Researcher: The target is the SOS response-associated peptidase family protein from Sphingomonadaceae, and the binder is a nanobody.

Target sequence: KPLYNLRSEGRRFGNSASGGRCLIPVDGFYEFTAPEPGQKRKTKWIFTPAADGALAGDYLCIAGVWRTHESVGEAFTMLTGTPGPDVAPYHSRQVVLLSRAHWADWIAGVVPSADLIAPTPAGSLVAARA

Starting nanobody, numbered straight along the chain: QVQLQESGGGLVQAGGSLRLSCAASGNTSSIYVMGWYRQAPGKEREFVAAINRDGITYYADSVKGRFTISRDNAKNTVYLQMNSLKPEDTAVYYCASNNGPYWGQGTQVTVSS

The two are predicted to dock like this:
Amino acid sequence: KPLYNLRSEGRRFGNSASGGRCLIPVDGFYEFTAPEPGQKRKTKWIFTPAADGALAGDYLCIAGVWRTHESVGEAFTMLTGTPGPDVAPYHSRQVVLLSRAHWADWIAGVVPSADLIAPTPAGSLVAARA
Amino acid sequence: QVQLQESGGGLVQAGGSLRLSCAASGNTSSIYVMGWYRQAPGKEREFVAAINRDGITYYADSVKGRFTISRDNAKNTVYLQMNSLKPEDTAVYYCASNNGPYWGQGTQVTVSS
């Protein structure tokens, strides 16, 4: 089943027998800005970890939730929230990214999700045309 | 490949003003966002201000109302007008394109009390 983004504001996310929290490892994520003058297609950007930032490393982890679906088995979705300074100039929403220090707390489900979900700190992401 | 050159830093008394410039050269057509970051000794680099190609601006809360970022696309130059400077604004200010990886060498701003 296609992946859908889920807005994280005002919601609680926990673990249960039929669903829970997950981490979605990615090399980067895409955002789109309005077409440049004379173009019809939106400009595509890839965001990747900055080498010296809070998310430094080989990959990023997006906060997600999973549950069992009758038609497809296990399925998951990515959470979104308020963009950090690196993303805000490109788009008004951002996938929720978690630093390595918070991965275990997210998966365990014992720390409230609102305490782990926050805008990505400045200097965490670099952007390039894709 | 983009080269960035900052200028305009210096020593100023609290309450004073400075204007920083960042000139871009090289593949400037690839630049969508130009921004300013700063780093004080012993602290992590922090975001100050950014402007996208459409002229939309973004500011850190600590500088809102005091700093103004602007862009001259014909000159591929971004400016940071810093008013009402405080000692806590003392830092090396860096210009970046598209959040990096291209950064300038930095320009020192020192605000004395």

Every structure and outcome discussed here is a model's prediction; nothing has been measured in a laboratory.

Researcher: In the first round, V33 in the nanobody's CDR1 becomes serine, V33S. How does it fare?

Modeller: V33S underperforms the starting design in silico, so the start remains the incumbent. Serine swaps a greasy side chain for a small polar one, but neither version is placed reliably against the target, so contacts can't explain the loss.

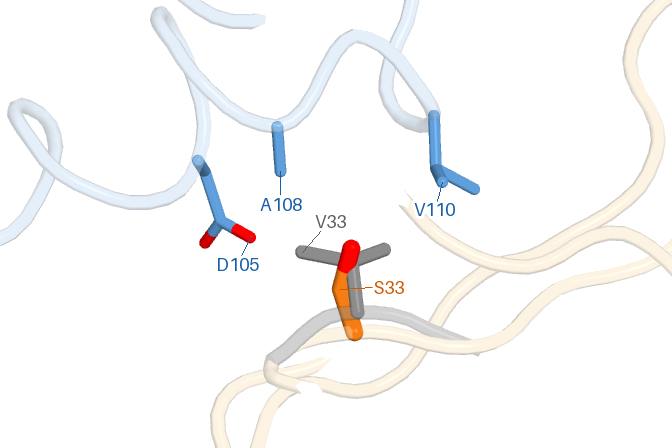
Close-up of V33S, with the old side chain in gray, the new one in orange, and the target's D105, A108 and V110 in blue. The close-ups each come from a single predicted structure, whose polar contacts are dashed; the discussion ignores those that don't recur across predictions.

Researcher: The next round has two CDR1 replacements together, S29D and Y32H. What happens?

Modeller: Another predicted loss, and the incumbent stays. The pair adds an acidic group at 29 and trades a phenol ring for a smaller imidazole at 32. With no trustworthy pose before or after, the loss can't be explained or assigned to either replacement.

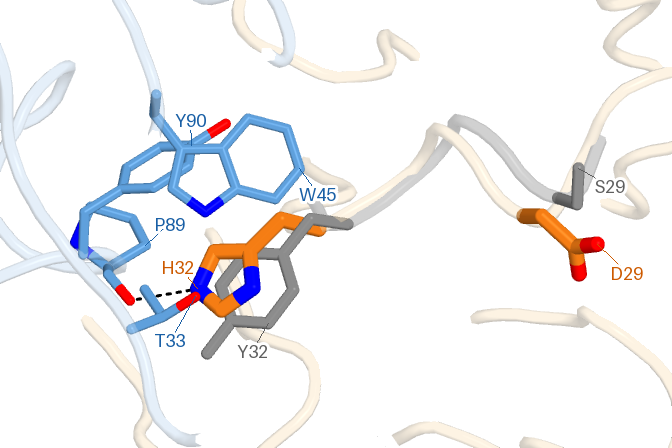
Close-up of S29D and Y32H, with the target's T33, W45, P89 and Y90.

Researcher: Back to position 33, now with a large aromatic: V33F?

Modeller: It underperforms in silico too, and the incumbent is unchanged. Phenylalanine keeps the hydrophobic character of V33 but is much bulkier. The binding position is still unsettled in both designs, so blaming size would be a guess.

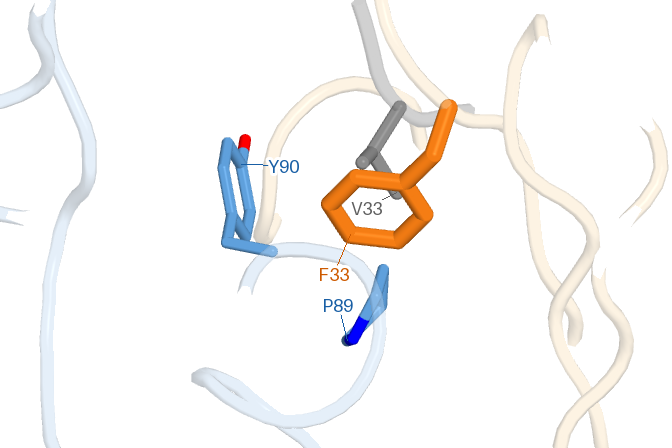
Close-up of V33F, with the target's P89 and Y90.

Researcher: What about N98G with N99R, neighbours in CDR3?

Modeller: The double replacement is predicted to be worse than the incumbent, which carries on. One change strips a side chain away; the other installs a long, positively charged one. Neither design gives contacts firm enough to say which matters.

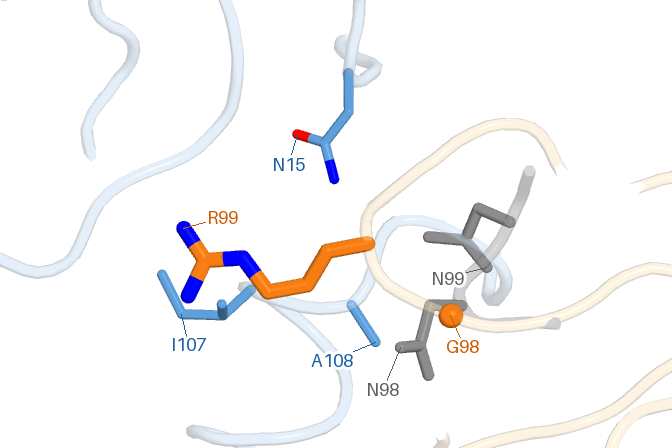
Close-up of N98G and N99R, with the target's N15, I107 and A108.

Researcher: And a charge at position 33, V33E?

Modeller: V33E loses to the incumbent in silico. Serine, phenylalanine and glutamate have now all fallen short of valine here, though they differ in size, polarity and charge. No dependable contacts exist on either side of the comparison to show why.

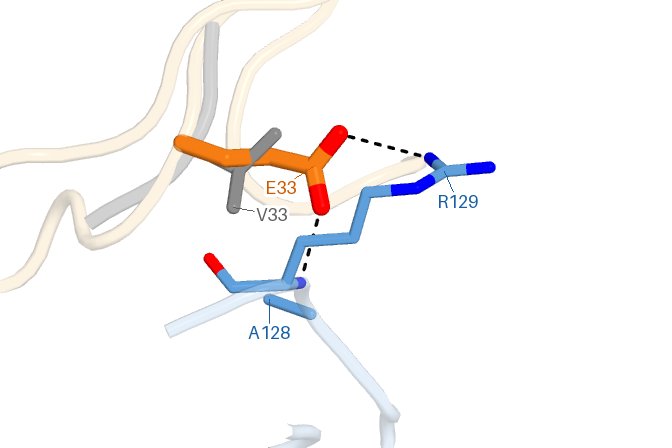
Close-up of V33E, with the target's A128 and R129.

Researcher: Moving to CDR2, Y58 becomes isoleucine, Y58I. Better or worse?

Modeller: Y58I outperforms the incumbent in silico and takes its place. The start offers no reliable contacts for Y58, whereas I58 is modelled against the target's A88 and P89. A compact hydrophobic side chain probably suits that small, nonpolar patch. The new incumbent also has a confident pose, so later replacements can be judged against real modelled contacts.

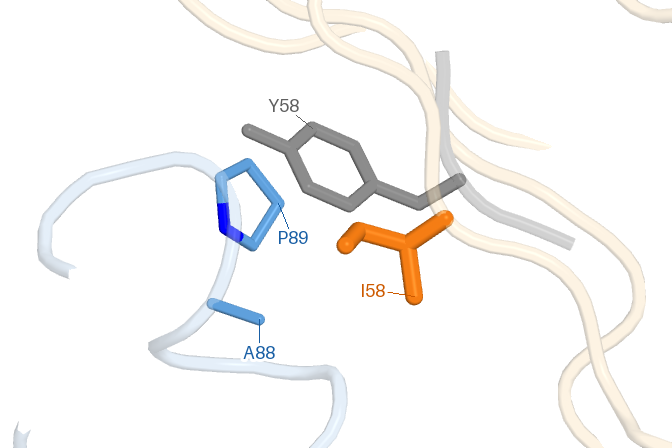
Close-up of Y58I, with the target's A88 and P89.

Researcher: With I58 in place, how does N99R do on its own in CDR3?

Modeller: Very badly: a large predicted loss, so the I58 design remains the incumbent. There, N99 lies against the target's D86, and its side chain hydrogen-bonds to that residue's backbone. With arginine the confident pose disappears. Arginine can also hydrogen-bond, so its much greater size is the likelier problem.

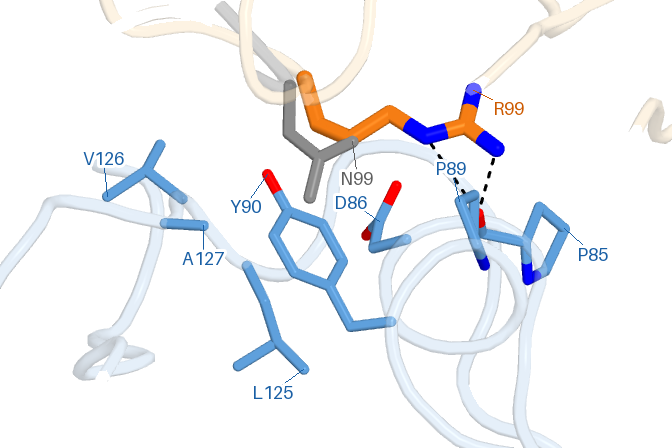
Close-up of N99R, with the target's P85, D86, P89, Y90, L125, V126 and A127.

Researcher: Y32 in CDR1 is next, as Y32I.

Modeller: The incumbent holds, because Y32I trails it by a wide margin in silico. Y32 rests on the target's T33, W45 and Y90, two of them aromatic. Isoleucine is hydrophobic but has no ring, which may be why no settled pose survives.

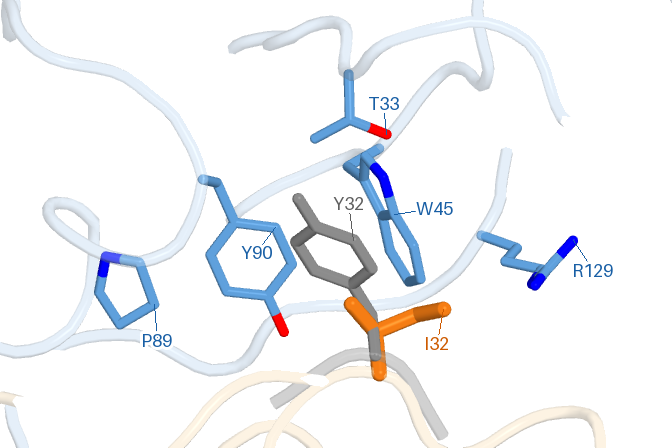
Close-up of Y32I, with the target's T33, W45, P89, Y90 and R129.

Researcher: The following round pairs V33A in CDR1 with N99T in CDR3.

Modeller: Together they bring a large predicted loss, and the incumbent stays. V33 sits against the target's P89 and Y90, while N99 has its contact and hydrogen bond at D86. Both new side chains are smaller and may reach less well, but the round can't separate them, and the variant has no reliable pose to inspect.

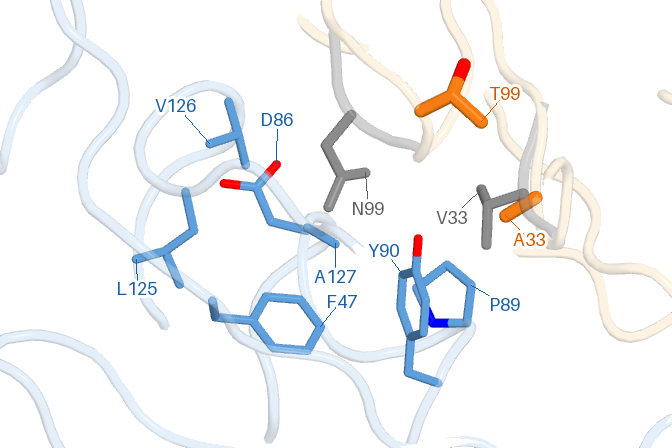
Close-up of V33A and N99T, with the target's F47, D86, P89, Y90, L125, V126 and A127.

Researcher: What does Y32S do alongside A50F in CDR2?

Modeller: The pair falls far behind the incumbent in silico. Y32 has its broad contact with T33, W45 and Y90 of the target; A50 only grazes P89. Serine can't replace the lost ring, a plausible cause, but the bulk added at 50 could also contribute. The variant's pose is too uncertain to tell.

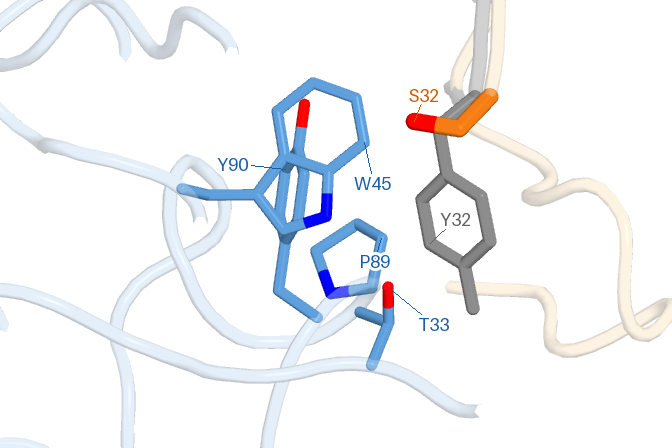
Close-up of Y32S, with the target's T33, W45, P89 and Y90.

Researcher: And S30I with Y32R, both in CDR1?

Modeller: Again a large predicted loss, with no change of incumbent. S30 makes only slight contact with the target's W45 and R129, while Y32 is the more substantial neighbour of T33, W45 and Y90. Arginine is long but not aromatic, which fits the loss, although S30I may share the blame. The confident pose is gone.

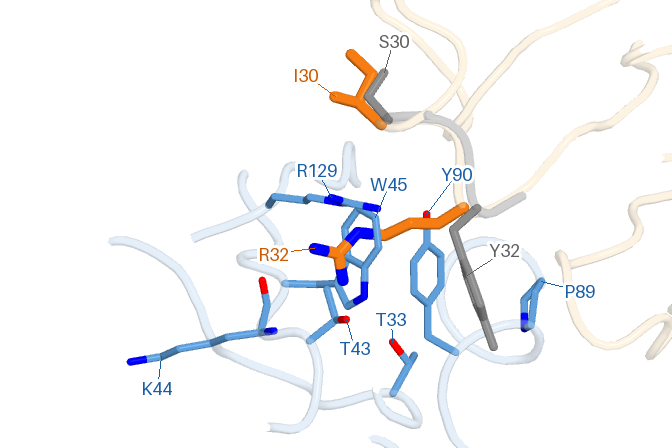
Close-up of S30I and Y32R, with the target's T33, T43, K44, W45, P89, Y90 and R129.

Researcher: N52 in CDR2 becomes glutamate, N52E. Does the target tolerate it?

Modeller: Not according to the predictions: N52E is far worse than the incumbent. N52 lies against the target's P89, and its side chain hydrogen-bonds to the backbone there. Glutamate is longer and negatively charged, and probably can't fill the same role. No dependable pose remains.

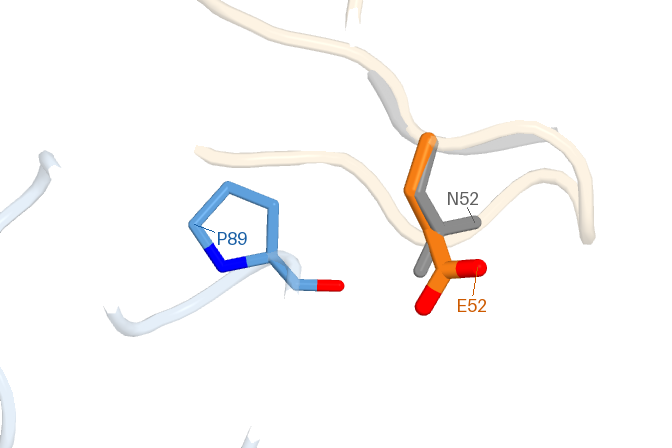
Close-up of N52E, with the target's P89.

Researcher: Two replacements next: S30A in CDR1 and P101W in CDR3.

Modeller: This pair yields a predicted gain and becomes the incumbent. P101 had no steady contact, but W101 lies along the target's V126, A127 and A128. A30 still brushes W45 but loses S30's light touch on R129. Tryptophan's large hydrophobic surface is the likelier source of the gain, though the two changes were never tested apart.

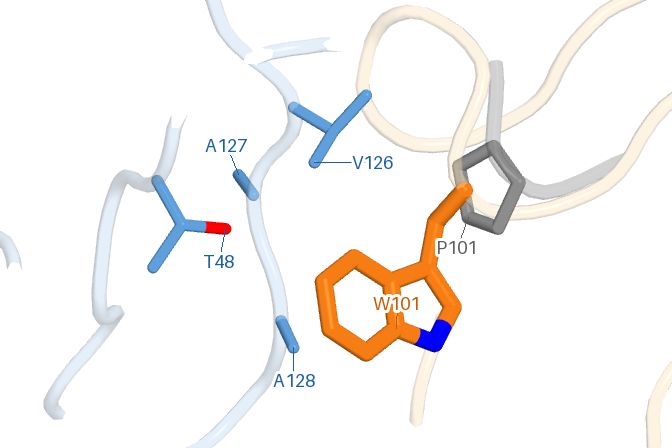
Close-up of P101W, with the target's T48, V126, A127 and A128.

Researcher: Against that new incumbent, what does N99L do?

Modeller: It loses heavily in silico, so A30 and W101 stay with asparagine at 99. N99 still pairs with the backbone of the target's D86. Leucine is similar in size but its side chain can't hydrogen-bond, a likely reason for the loss. The confident pose goes with it.

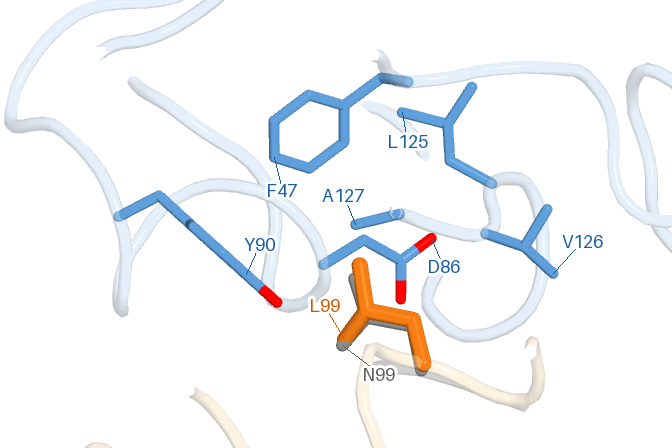
Close-up of N99L, with the target's F47, D86, Y90, L125, V126 and A127.

Researcher: T28I, at the start of CDR1?

Modeller: T28I outperforms the incumbent in silico and is carried forward. Neither T28 nor I28 steadily touches the target. The visible difference is next door, where S29 gains a hydrogen bond to the target's R129. The replacement may help indirectly, but the contacts don't show how.

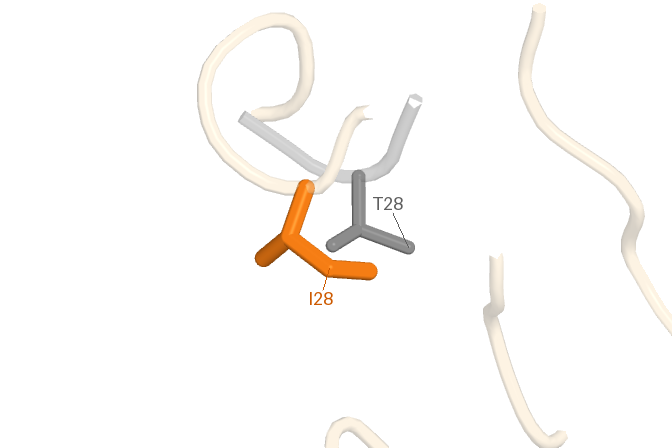
Close-up of T28I, where no target residue lies close enough to be drawn.

Researcher: Now R53G in CDR2 together with N99V in CDR3.

Modeller: The double replacement is far worse than the incumbent by prediction. It removes the side chain that forms a salt bridge between R53 and the target's E36, and puts valine, which can't hydrogen-bond through its side chain, where N99 meets D86. Either loss could hurt; their shares are unknown, and the variant has no reliable pose.

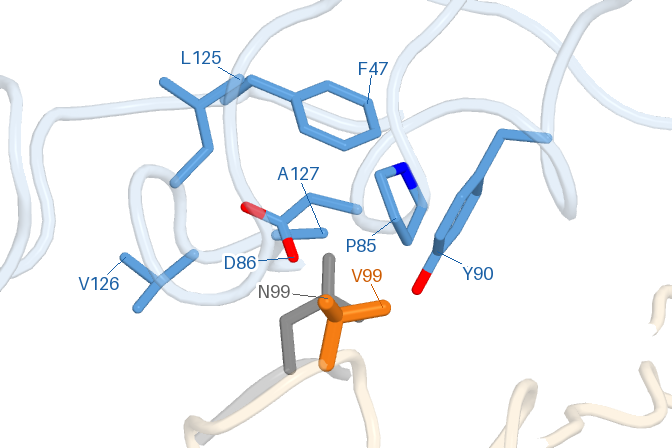
Close-up of N99V, with the target's F47, P85, D86, Y90, L125, V126 and A127.

Researcher: What about G100S in CDR3?

Modeller: G100S underperforms in silico, and the incumbent stands. The local change is small: G100 grazes the target's V126, and S100 grazes V126 and A127. Elsewhere, the binder's F47 gains contact with the target's P85 and I58 with A88, but S29 loses its hydrogen bond to R129 and N98 its packing on A127. Those losses may outweigh the gains.

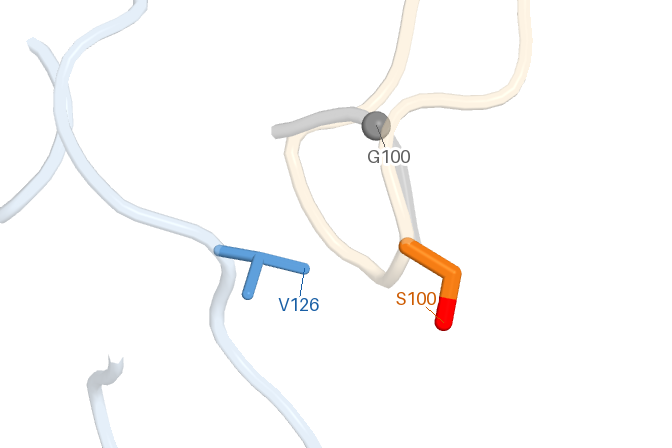
Close-up of G100S, with the target's V126.

Researcher: Which design is the overall best, then?

Modeller: The one carrying T28I, S30A, Y58I and P101W. It is predicted to be far better than the start, with a confident interface.

Final nanobody: QVQLQESGGGLVQAGGSLRLSCAASGNISAIYVMGWYRQAPGKEREFVAAINRDGITIYADSVKGRFTISRDNAKNTVYLQMNSLKPEDTAVYYCASNNGWYWGQGTQVTVSS

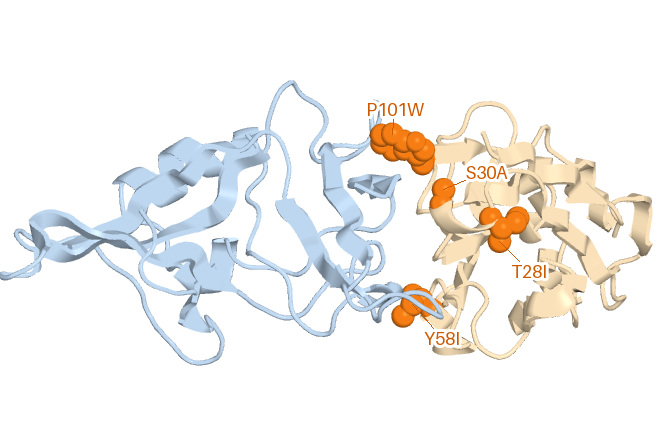
The whole final complex, with the target in pale blue, the binder in pale orange, and the side chains that differ from the start as orange spheres.

Researcher: So what does this target want from a binder?

Modeller: The predictions favor a mostly hydrophobic surface fixed by a few well-placed polar contacts.

In CDR1, keep an aromatic at 32 for the target's T33, W45 and Y90; Y32I is the clearest evidence. Valine suits 33, against P89 and Y90: serine, phenylalanine and glutamate all did worse, though without reliable poses, and alanine was tried only beside N99T. S29 helps by bonding to R129, while I28 helps without touching the target.

In CDR2, isoleucine at 58 beats tyrosine and ends up against P85 and P89. Keep N52 for P89's backbone and avoid glutamate there. R53 pairs with E36, but its value is less certain because R53G came with N99V.

In CDR3, N99 is the most thoroughly tested position: it needs a side chain of asparagine's size that can hydrogen-bond to D86's backbone. Arginine and leucine each failed alone. Favor tryptophan at 101 over V126, A127 and A128, remembering that S30A came with it, and leave G100 as glycine. N98 contacts Y90 and A127, but was changed only alongside N99.

In the framework, R45 forms a salt bridge with D52 and F47 rests on A122. Neither was varied, so keeping them is sensible but untested.